Researcher: The target is DNA polymerase III subunit chi from a Pseudomonadota bacterium, with this sequence: MAQVRFFILKATGGMARLRQACALTEEAYLAGGRVLVWLDDAHQLEVFDQLLWTFSDRAFVPHERLAADPAGAEAPVQLHDGAALDARILDAGFDTLVNLHTAPAAEALRFGKVIEVIDGDPAVREAGRTRFRFYREAGASPEHIEVTADG

The starting minibinder is: SLEELEEELEELEEEASELKEAMQELRKEEREVERETKDPEELKKIREIFAILYKKLIKEMIAVMDEILEVRREIEEEEEEER

Folding the sequences together gives this model.
């Protein structure tokens, strides 16, 4: 069963949440992972794409926008803004999902590791509770990890 | 020596930083051209061109990162041997 971890921040406004997702994406990449980052739409994808290059002066996380045919993916990190995780994505060899997508999906549990990032914004927390319950009902045992300002 | 490895790492990180800047500039150029383009067929061709250009830069970044990660491993080995 997938390892599901929810990283919980108190900050609001969204930027700290995205920066934390960048840091976790980098950590997975440096550990040798193939990472899919799942976002809600093209605008959020564009923001995350830029932030992943700039969140740290010494972070060099090679990433691409996921193409229609995922088999052509060359970068270890791929950004996806589609409404679903379809069969071609699930068969493309990603081991880690960084989930920023609002709606729950059972297909997320097909990844060996699922990273969720939740902040203090009420809508984000409500959506996160929905995804947490969804994973638990699907048989996963999601963990909560509180992220402090001290690190 | 450890100093030589650290100098090599700094040079590689500078190269990676330049590639980061080039990719950010490419994205900025893409957005500017897309804003000026209303024809859906022309827009599709523009996006294909930018995708090819981005792919070339990403291949270079992956190669530079492979070198960076190898040098970082060598530094860790030297630090462990010096203990």
């Amino acid at each position: 069963m997938a390892q599901v971890r929810f990283f919980i921040l108190k900050a609001t406004g969204g930027m700290a949440r995205l920066r934390q997702a960048c840091a976790l994406t980098e950590e997975a990449y440096l550990a040798g992972g193939r990472v899919l980052v799942w976002l809600d739409d093209a605008h959020q994808l564009e923001v995350f794409d830029q932030l992943l290059w700039t969140f740290s002066d010494r972070a060099f996380v090679p990433h691409e926008r996921l193409a229609a045919d995922p088999a052509g993916a060359e970068a270890p990190v791929q950004l996806h803004d589609g409404a679903a995780l379809d069969a071609r994505i699930l068969d493309a060899g990603f081991d880690t999902l960084v989930n920023l997508h609002t709606a729950p999906a059972a297909e997320a549990l097909r990844f060996g590791k699922v990273i969720e990032v939740i902040d203090g914004d009420p809508a984000v927390r409500e959506a996160g509770r929905t995804r947490f319950r969804f994973y638990r009902e699907a048989g996963a045992s999601p963990e909560h990890i509180e992220v402090t300002a001290d690190g | 020596s450890l100093e030589e490895l650290e100098e090599e790492l700094e040079e590689l990180e500078e190269e990676a930083s330049e590639l980061k800047e080039a990719m950010q500039e490419l994205r900025k150029e893409e957005r500017e051209v897309e804003r000026e383009t209303k024809d859906p067929e022309e827009l599709k061709k523009i996006r294909e061109i930018f995708a090819i250009l981005y792919k070339k830069l990403i291949k270079e970044m992956i190669a530079v990162m492979d070198e960076i990660l190898e040098v970082r491993r060598e530094i860790e080995e030297e630090e462990e041997e010096e203990r």

Modeller: The structures and the changes in binding discussed here are all computer predictions, with no laboratory measurement behind them.

Researcher: What does arginine in place of Glu13, on the binder's first helix, do?

Modeller: It scores about level with the starting design, which remains the working design. Glu13 forms a salt bridge with the target's Arg58 and rests against its Phe60. Arginine gives up both and brings like charges together, so that salt bridge appears dispensable.

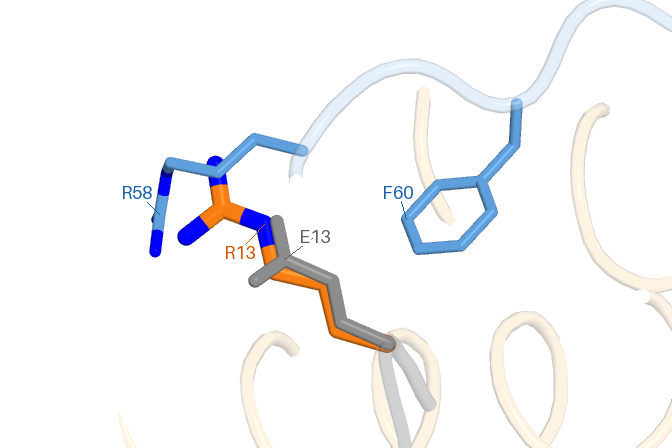
Arginine in place of Glu13 near the target's Arg58 and Phe60, with the old side chain gray, the new one orange and target residues blue. These views use one predicted model apiece and draw its polar contacts as dashes; some don't hold up in repeat predictions, and the text doesn't count them.

Researcher: And tryptophan in place of Ile58, on the second helix?

Modeller: That is expected to hurt badly, and it is not kept. The binder's Ile58 sits against the target's Trp53, Pro62 and Glu64. With tryptophan, the complex cannot be placed reliably, which suggests the ring is too bulky for that space.

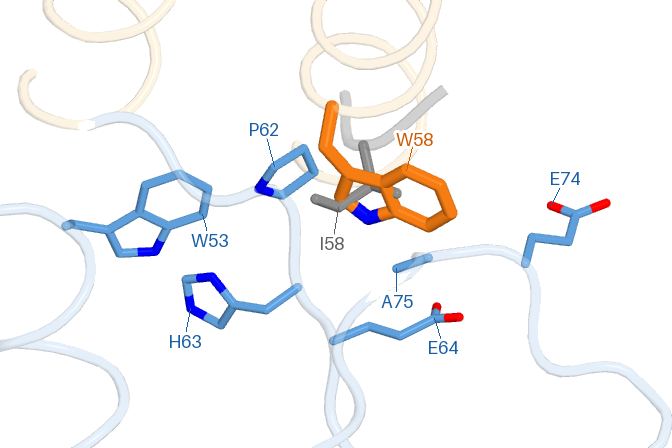
Tryptophan in place of Ile58, with target residues including Trp53, Pro62 and Glu64.

Researcher: What about aspartate in place of Glu30 on the first helix, with alanine in place of Lys59 on the second?

Modeller: The pair scores far below the working design and is dropped. Lys59 lies along the target's Glu74 and forms a salt bridge with it, while alanine makes no lasting contact. Glu30 only grazes the target's Arg65, and the shorter aspartate loses even that. The missing lysine is the likelier cause, though the mutations are not separated.

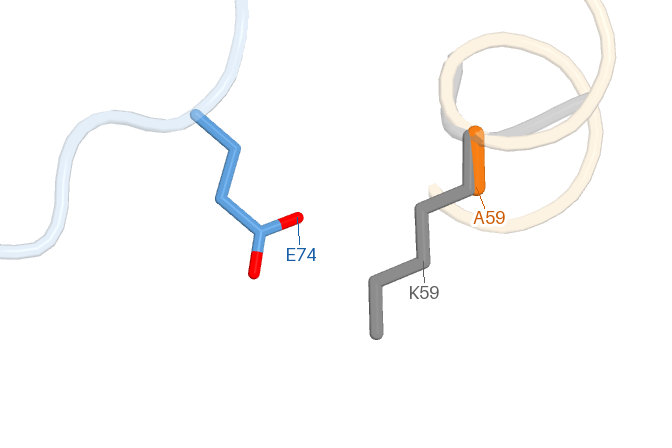
Alanine in place of Lys59, beside the target's Glu74.

Researcher: Suppose it is arginine in place of Lys59.

Modeller: This is expected to help, and it becomes the working design. Arginine keeps the packing and salt bridge with the target's Glu74, and the binder's Lys55 now pairs with that glutamate too. Arginine's broad, charged tip may suit the carboxylate better.

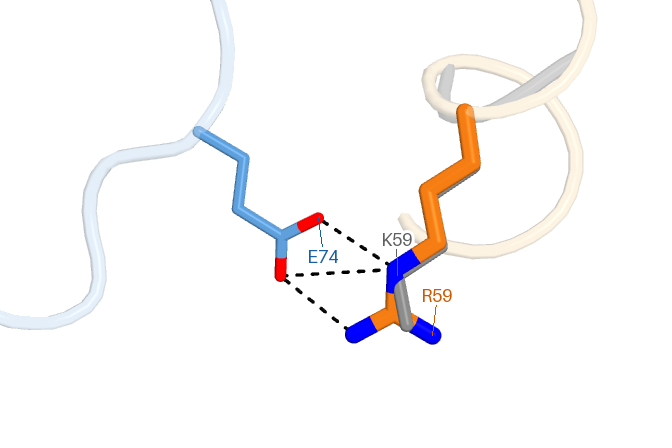
Arginine in place of Lys59, beside the target's Glu74.

Researcher: How do isoleucine in place of Leu9 and lysine in place of Ala16, both on the first helix, fare?

Modeller: They score well below the working design, so neither stays. Position 9 has no stable contact either way. Lysine still touches the target's Phe60, as Ala16 does, but the binder's Lys20 and Gln24 stop packing against the target's Trp53, and Glu13 loses its salt bridge. A long, charged side chain may shift the helix, although Ile9 could contribute.

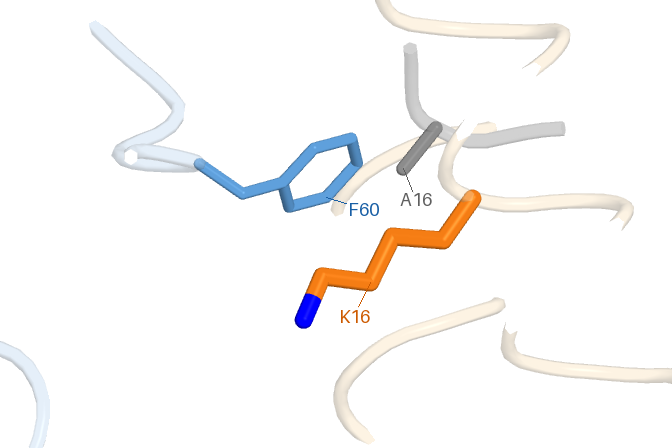
Lysine in place of Ala16, next to the target's Phe60.

Researcher: What happens with tyrosine in place of Glu13?

Modeller: No real change is predicted, and it is not adopted. The ring lies against the target's Arg58 and Phe60, trading a salt bridge for packing. The binder's Ser17 and Met61 also reach Phe60, without evident benefit.

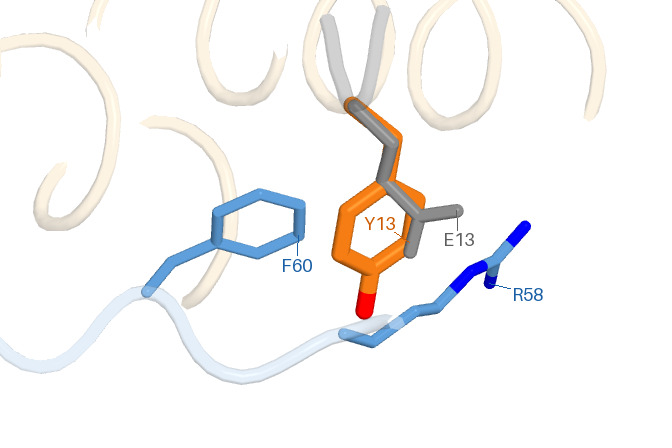
Tyrosine in place of Glu13, with the target's Arg58 and Phe60.

Researcher: And glutamate in place of Ala16, plus lysine in place of Arg72 on the second helix?

Modeller: Together they are expected to hurt severely and are discarded. No trustworthy bound arrangement emerges, so there are no new contacts to read. Arg72 sits near the target's like-charged Arg58, and lysine preserves its charge. I suspect position 16, where a large charged residue again replaces the alanine against the target's Phe60, but neither round isolates it.

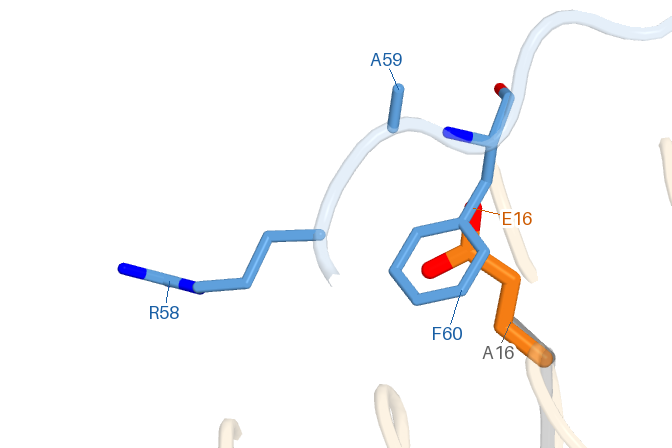
Glutamate in place of Ala16, laid onto the earlier design's pose near the target's Arg58, Ala59 and Phe60.

Researcher: On the second helix, what about leucine in place of both Lys55 and Ile62?

Modeller: The score hardly moves, and the working design stands. Leu55 still touches the target's Glu74 but gives up the salt bridges to Glu64 and Glu74 and a hydrogen bond to Gly72's backbone. Leu62 keeps the target's Pro62 and Pro76 while losing Glu74 and Ala75. The binder's Tyr54 gains a hydrogen bond to the target's Trp53, but the contacts do not really explain why the losses cost so little.

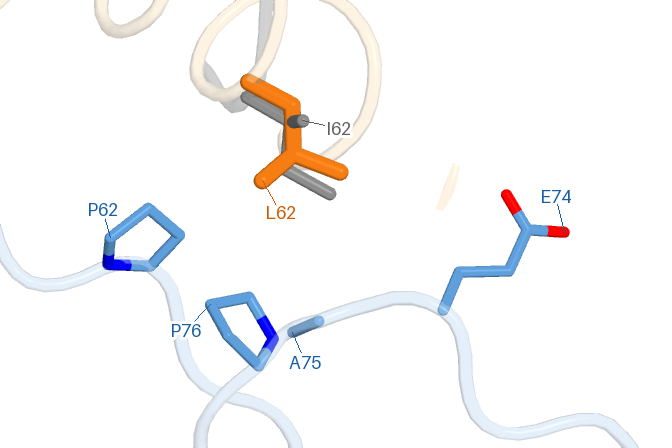
Leucine in place of Ile62, with the target's Pro62, Glu74, Ala75 and Pro76.

Researcher: What does leucine in place of Arg27, on the first helix, do?

Modeller: It scores below the working design and is set aside. Arg27 forms a salt bridge with the target's Asp49, despite lying near its positive Arg65. Leucine touches Gln50 instead, and the binder's Tyr54 loses its hydrogen bond to the backbone of the target's His63. A hydrophobic side chain may suit this polar patch poorly.

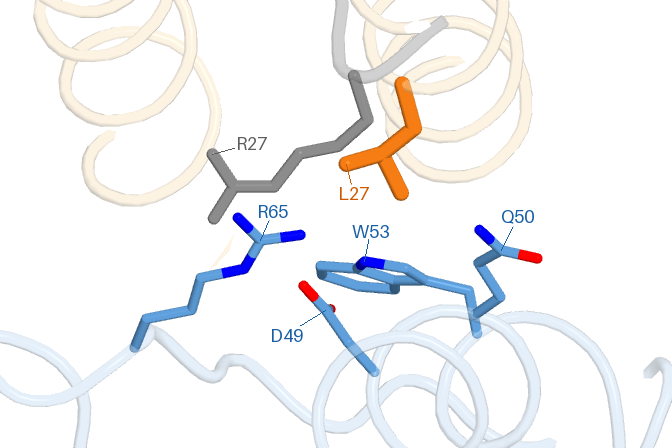
Leucine in place of Arg27, among the target's Asp49, Gln50, Trp53 and Arg65.

Researcher: And isoleucine in place of Met23 with leucine in place of Gln24, on the same helix?

Modeller: These are expected to help, and both join Arg59 in the working design. Both positions still lie against the target's Trp53, and Leu24 also reaches its Thr54. The binder's Tyr54 gains a hydrogen bond to Trp53, while Ser17 and Met61 meet the target's Phe60. Branched hydrophobic side chains plausibly cover the tryptophan better, but neither mutation can take the credit alone.

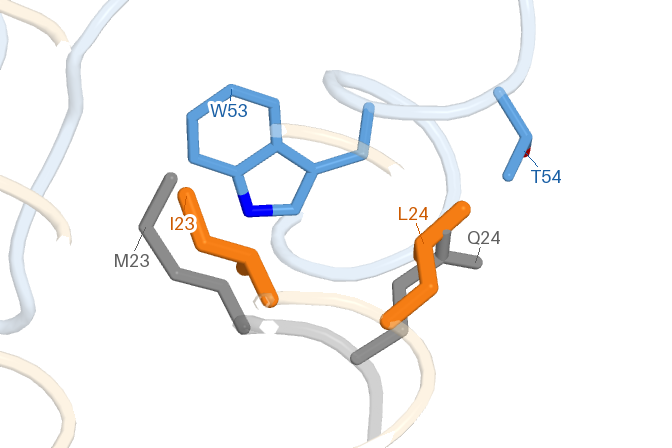
Isoleucine in place of Met23 and leucine in place of Gln24, with the target's Trp53 and Thr54.

Researcher: What about phenylalanine in place of Arg27 and valine in place of Arg31, further along that helix?

Modeller: The pair is expected to hurt and is not kept. Phenylalanine leans on the target's Gln50 and Trp53 but cannot pair with Asp49. Valine loses Arg31's faint contact with the target's Glu46 and Gln50. The binder's Tyr54 and Lys55 also lose hydrogen bonds to the target's backbone, so the disturbance seems to reach the second helix.

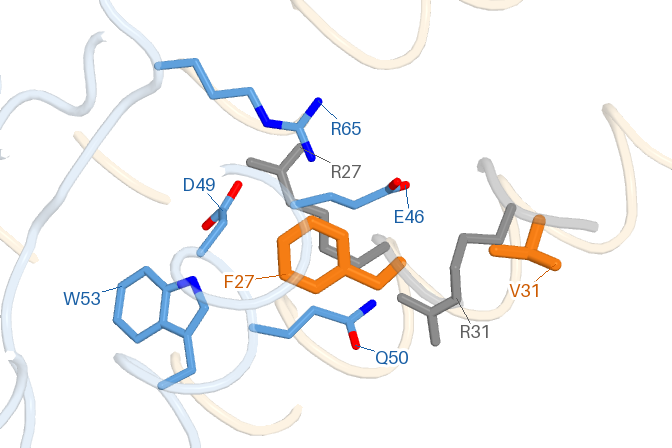
Phenylalanine in place of Arg27 and valine in place of Arg31, with target residues including Glu46, Asp49, Gln50 and Trp53.

Researcher: How about glycine in place of Ser1, at the binder's tip, and isoleucine in place of Leu19, in the first helix?

Modeller: They score much like the working design, which stays as it is. Neither position holds a contact with the target before or after, which probably explains it.

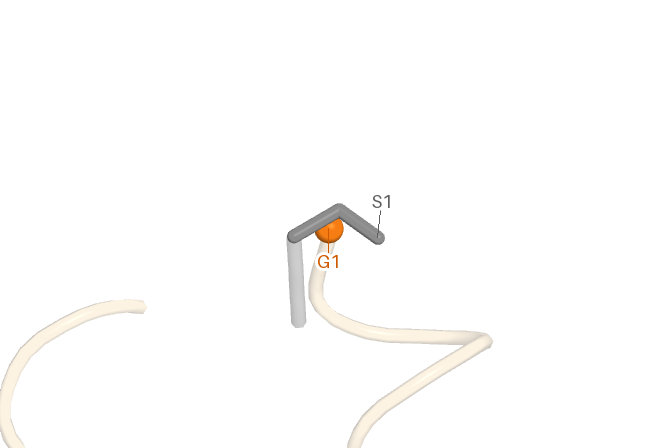
Glycine in place of Ser1, with no target residue close enough to draw.

Researcher: What does leucine in place of Arg27 do now that Ile23 and Leu24 are present?

Modeller: Again it scores below the working design and is dropped. The salt bridge to the target's Asp49 goes, and leucine only brushes Gln50 and Trp53. The binder's Met61 also slips off Trp53.

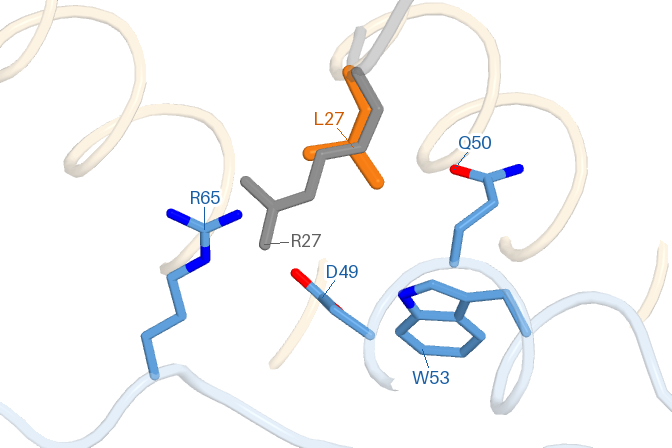
Leucine in place of Arg27, with the target's Asp49, Gln50, Trp53 and Arg65.

Researcher: And tyrosine in place of Glu13, together with asparagine in place of Arg27?

Modeller: Predicted binding is about unchanged, and neither is carried forward. Tyrosine again rests on the target's Arg58 and Phe60. Asparagine just skims its Trp53 and has no salt bridge to Asp49, so losing that bridge need not be costly. Staying polar may matter more at position 27, unless tyrosine masks a loss.

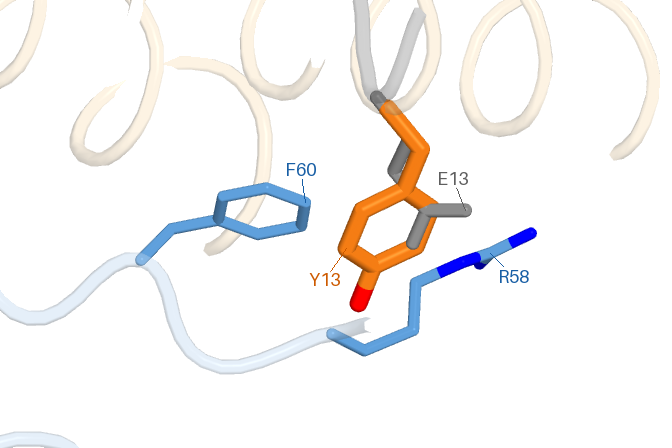
Tyrosine in place of Glu13, beside the target's Arg58 and Phe60.

Researcher: What about methionine in place of Arg27?

Modeller: It is expected to hurt, so arginine stays. Methionine lies against the target's Asp49 and Gln50 with no charge to offer, and the binder's Tyr54 loses its hold on the target's Trp53, His63 and Glu64. Even a flexible hydrophobic side chain seems ill suited here.

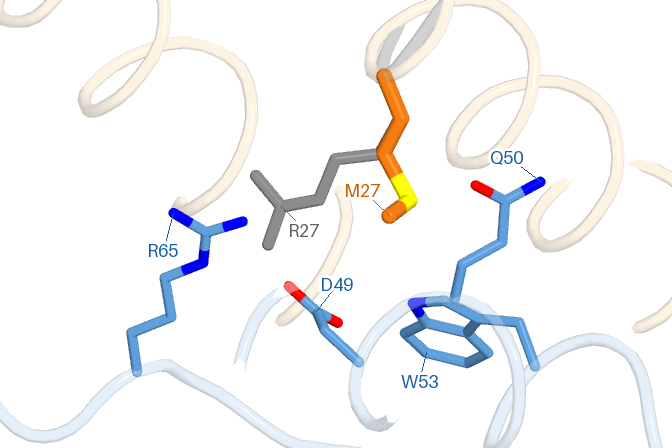
Methionine in place of Arg27, among the target's Asp49, Gln50, Trp53 and Arg65.

Researcher: And tyrosine in place of Glu13 by itself, on the current working design?

Modeller: It scores about the same and is not taken up. The ring covers the target's Arg58 and Phe60, while the binder's Glu10 takes over the salt bridge to Arg58. This makes it less likely that tyrosine compensates for asparagine at position 27.

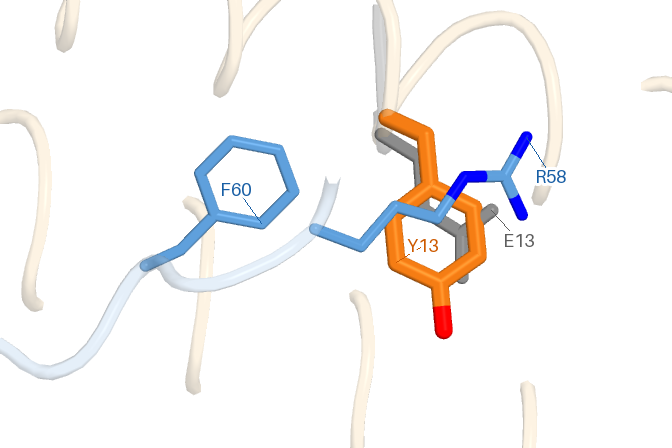
Tyrosine in place of Glu13, next to the target's Arg58 and Phe60.

Researcher: What does isoleucine in place of Leu69, on the second helix, do?

Modeller: It is expected neither to help nor to hurt, and leucine remains. Leu69 only just reaches the target's Tyr29 and Leu30. Isoleucine settles against Leu30, but the binder's Ile58 loses contact with the target's Glu64, perhaps an even trade.

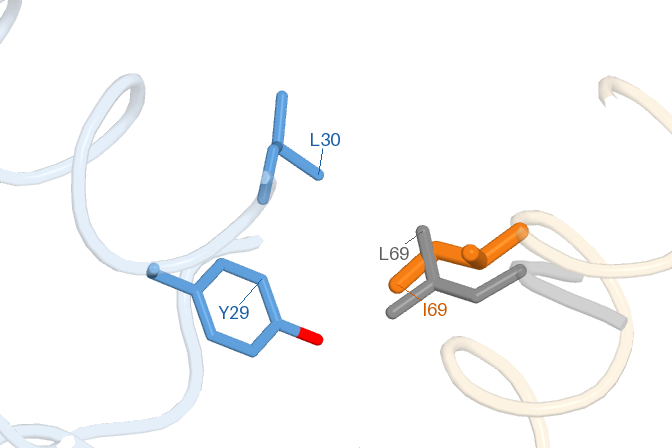
Isoleucine in place of Leu69, near the target's Tyr29 and Leu30.

Researcher: And arginine in place of Glu6, early in the first helix?

Modeller: The score stays level, and the mutation is left out. Neither side chain engages the target. A salt bridge appears between the binder's Glu30 and the target's Arg65, with no apparent gain.

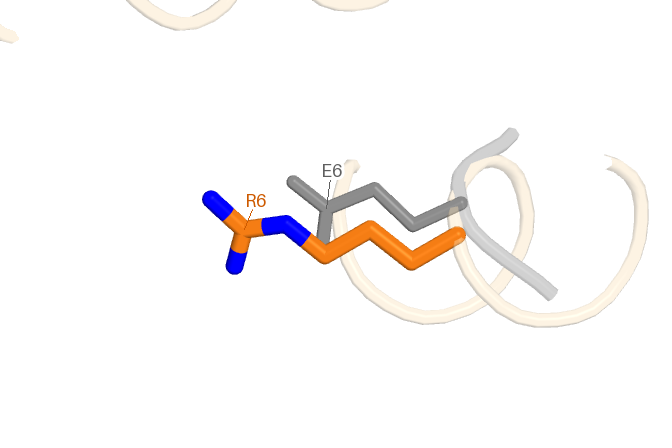
Arginine in place of Glu6, with no target residue close enough to draw.

Researcher: Which design comes out best overall?

Modeller: The one carrying Ile23, Leu24 and Arg59, which scores above the start and has a confidently predicted interface: SLEELEEELEELEEEASELKEAILELRKEEREVERETKDPEELKKIREIFAILYKKLIREMIAVMDEILEVRREIEEEEEEER

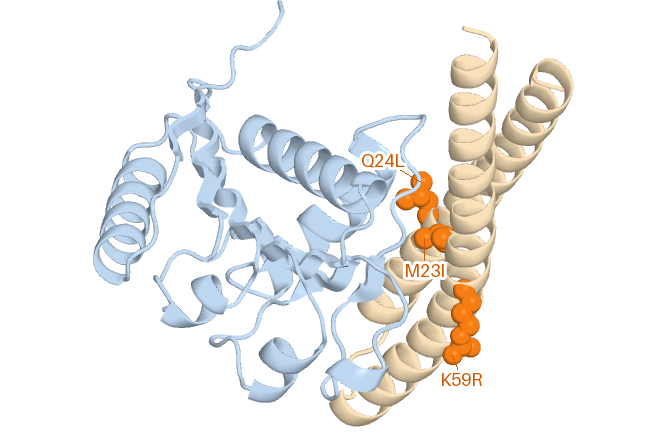
The whole final complex, with the target pale blue, the binder pale orange and the side chains that differ from the start as orange spheres.

Researcher: What does this target want from a binder?

Modeller: The predictions favor hydrophobic cover over the target's Trp53, Phe60 and Pro62, supplied by the binder's Ala16, Ile23, Leu24, Ile58, Met61, Ile62 and Met65. Around that, the binder's Lys20 and Tyr54 hydrogen-bond to the target's backbone, though neither is varied here. At binder position 59, a positive side chain facing the target's Glu74 is favored, arginine over lysine. Position 27, beside the target's Asp49, does best with a polar residue such as arginine, while position 13 tolerates either charge or an aromatic ring.

The predictions argue against tryptophan at binder position 58 and hydrophobic residues at 27. Less certainly, since these mutations come paired with others, they disfavor large charged residues at 16 and alanine at 59.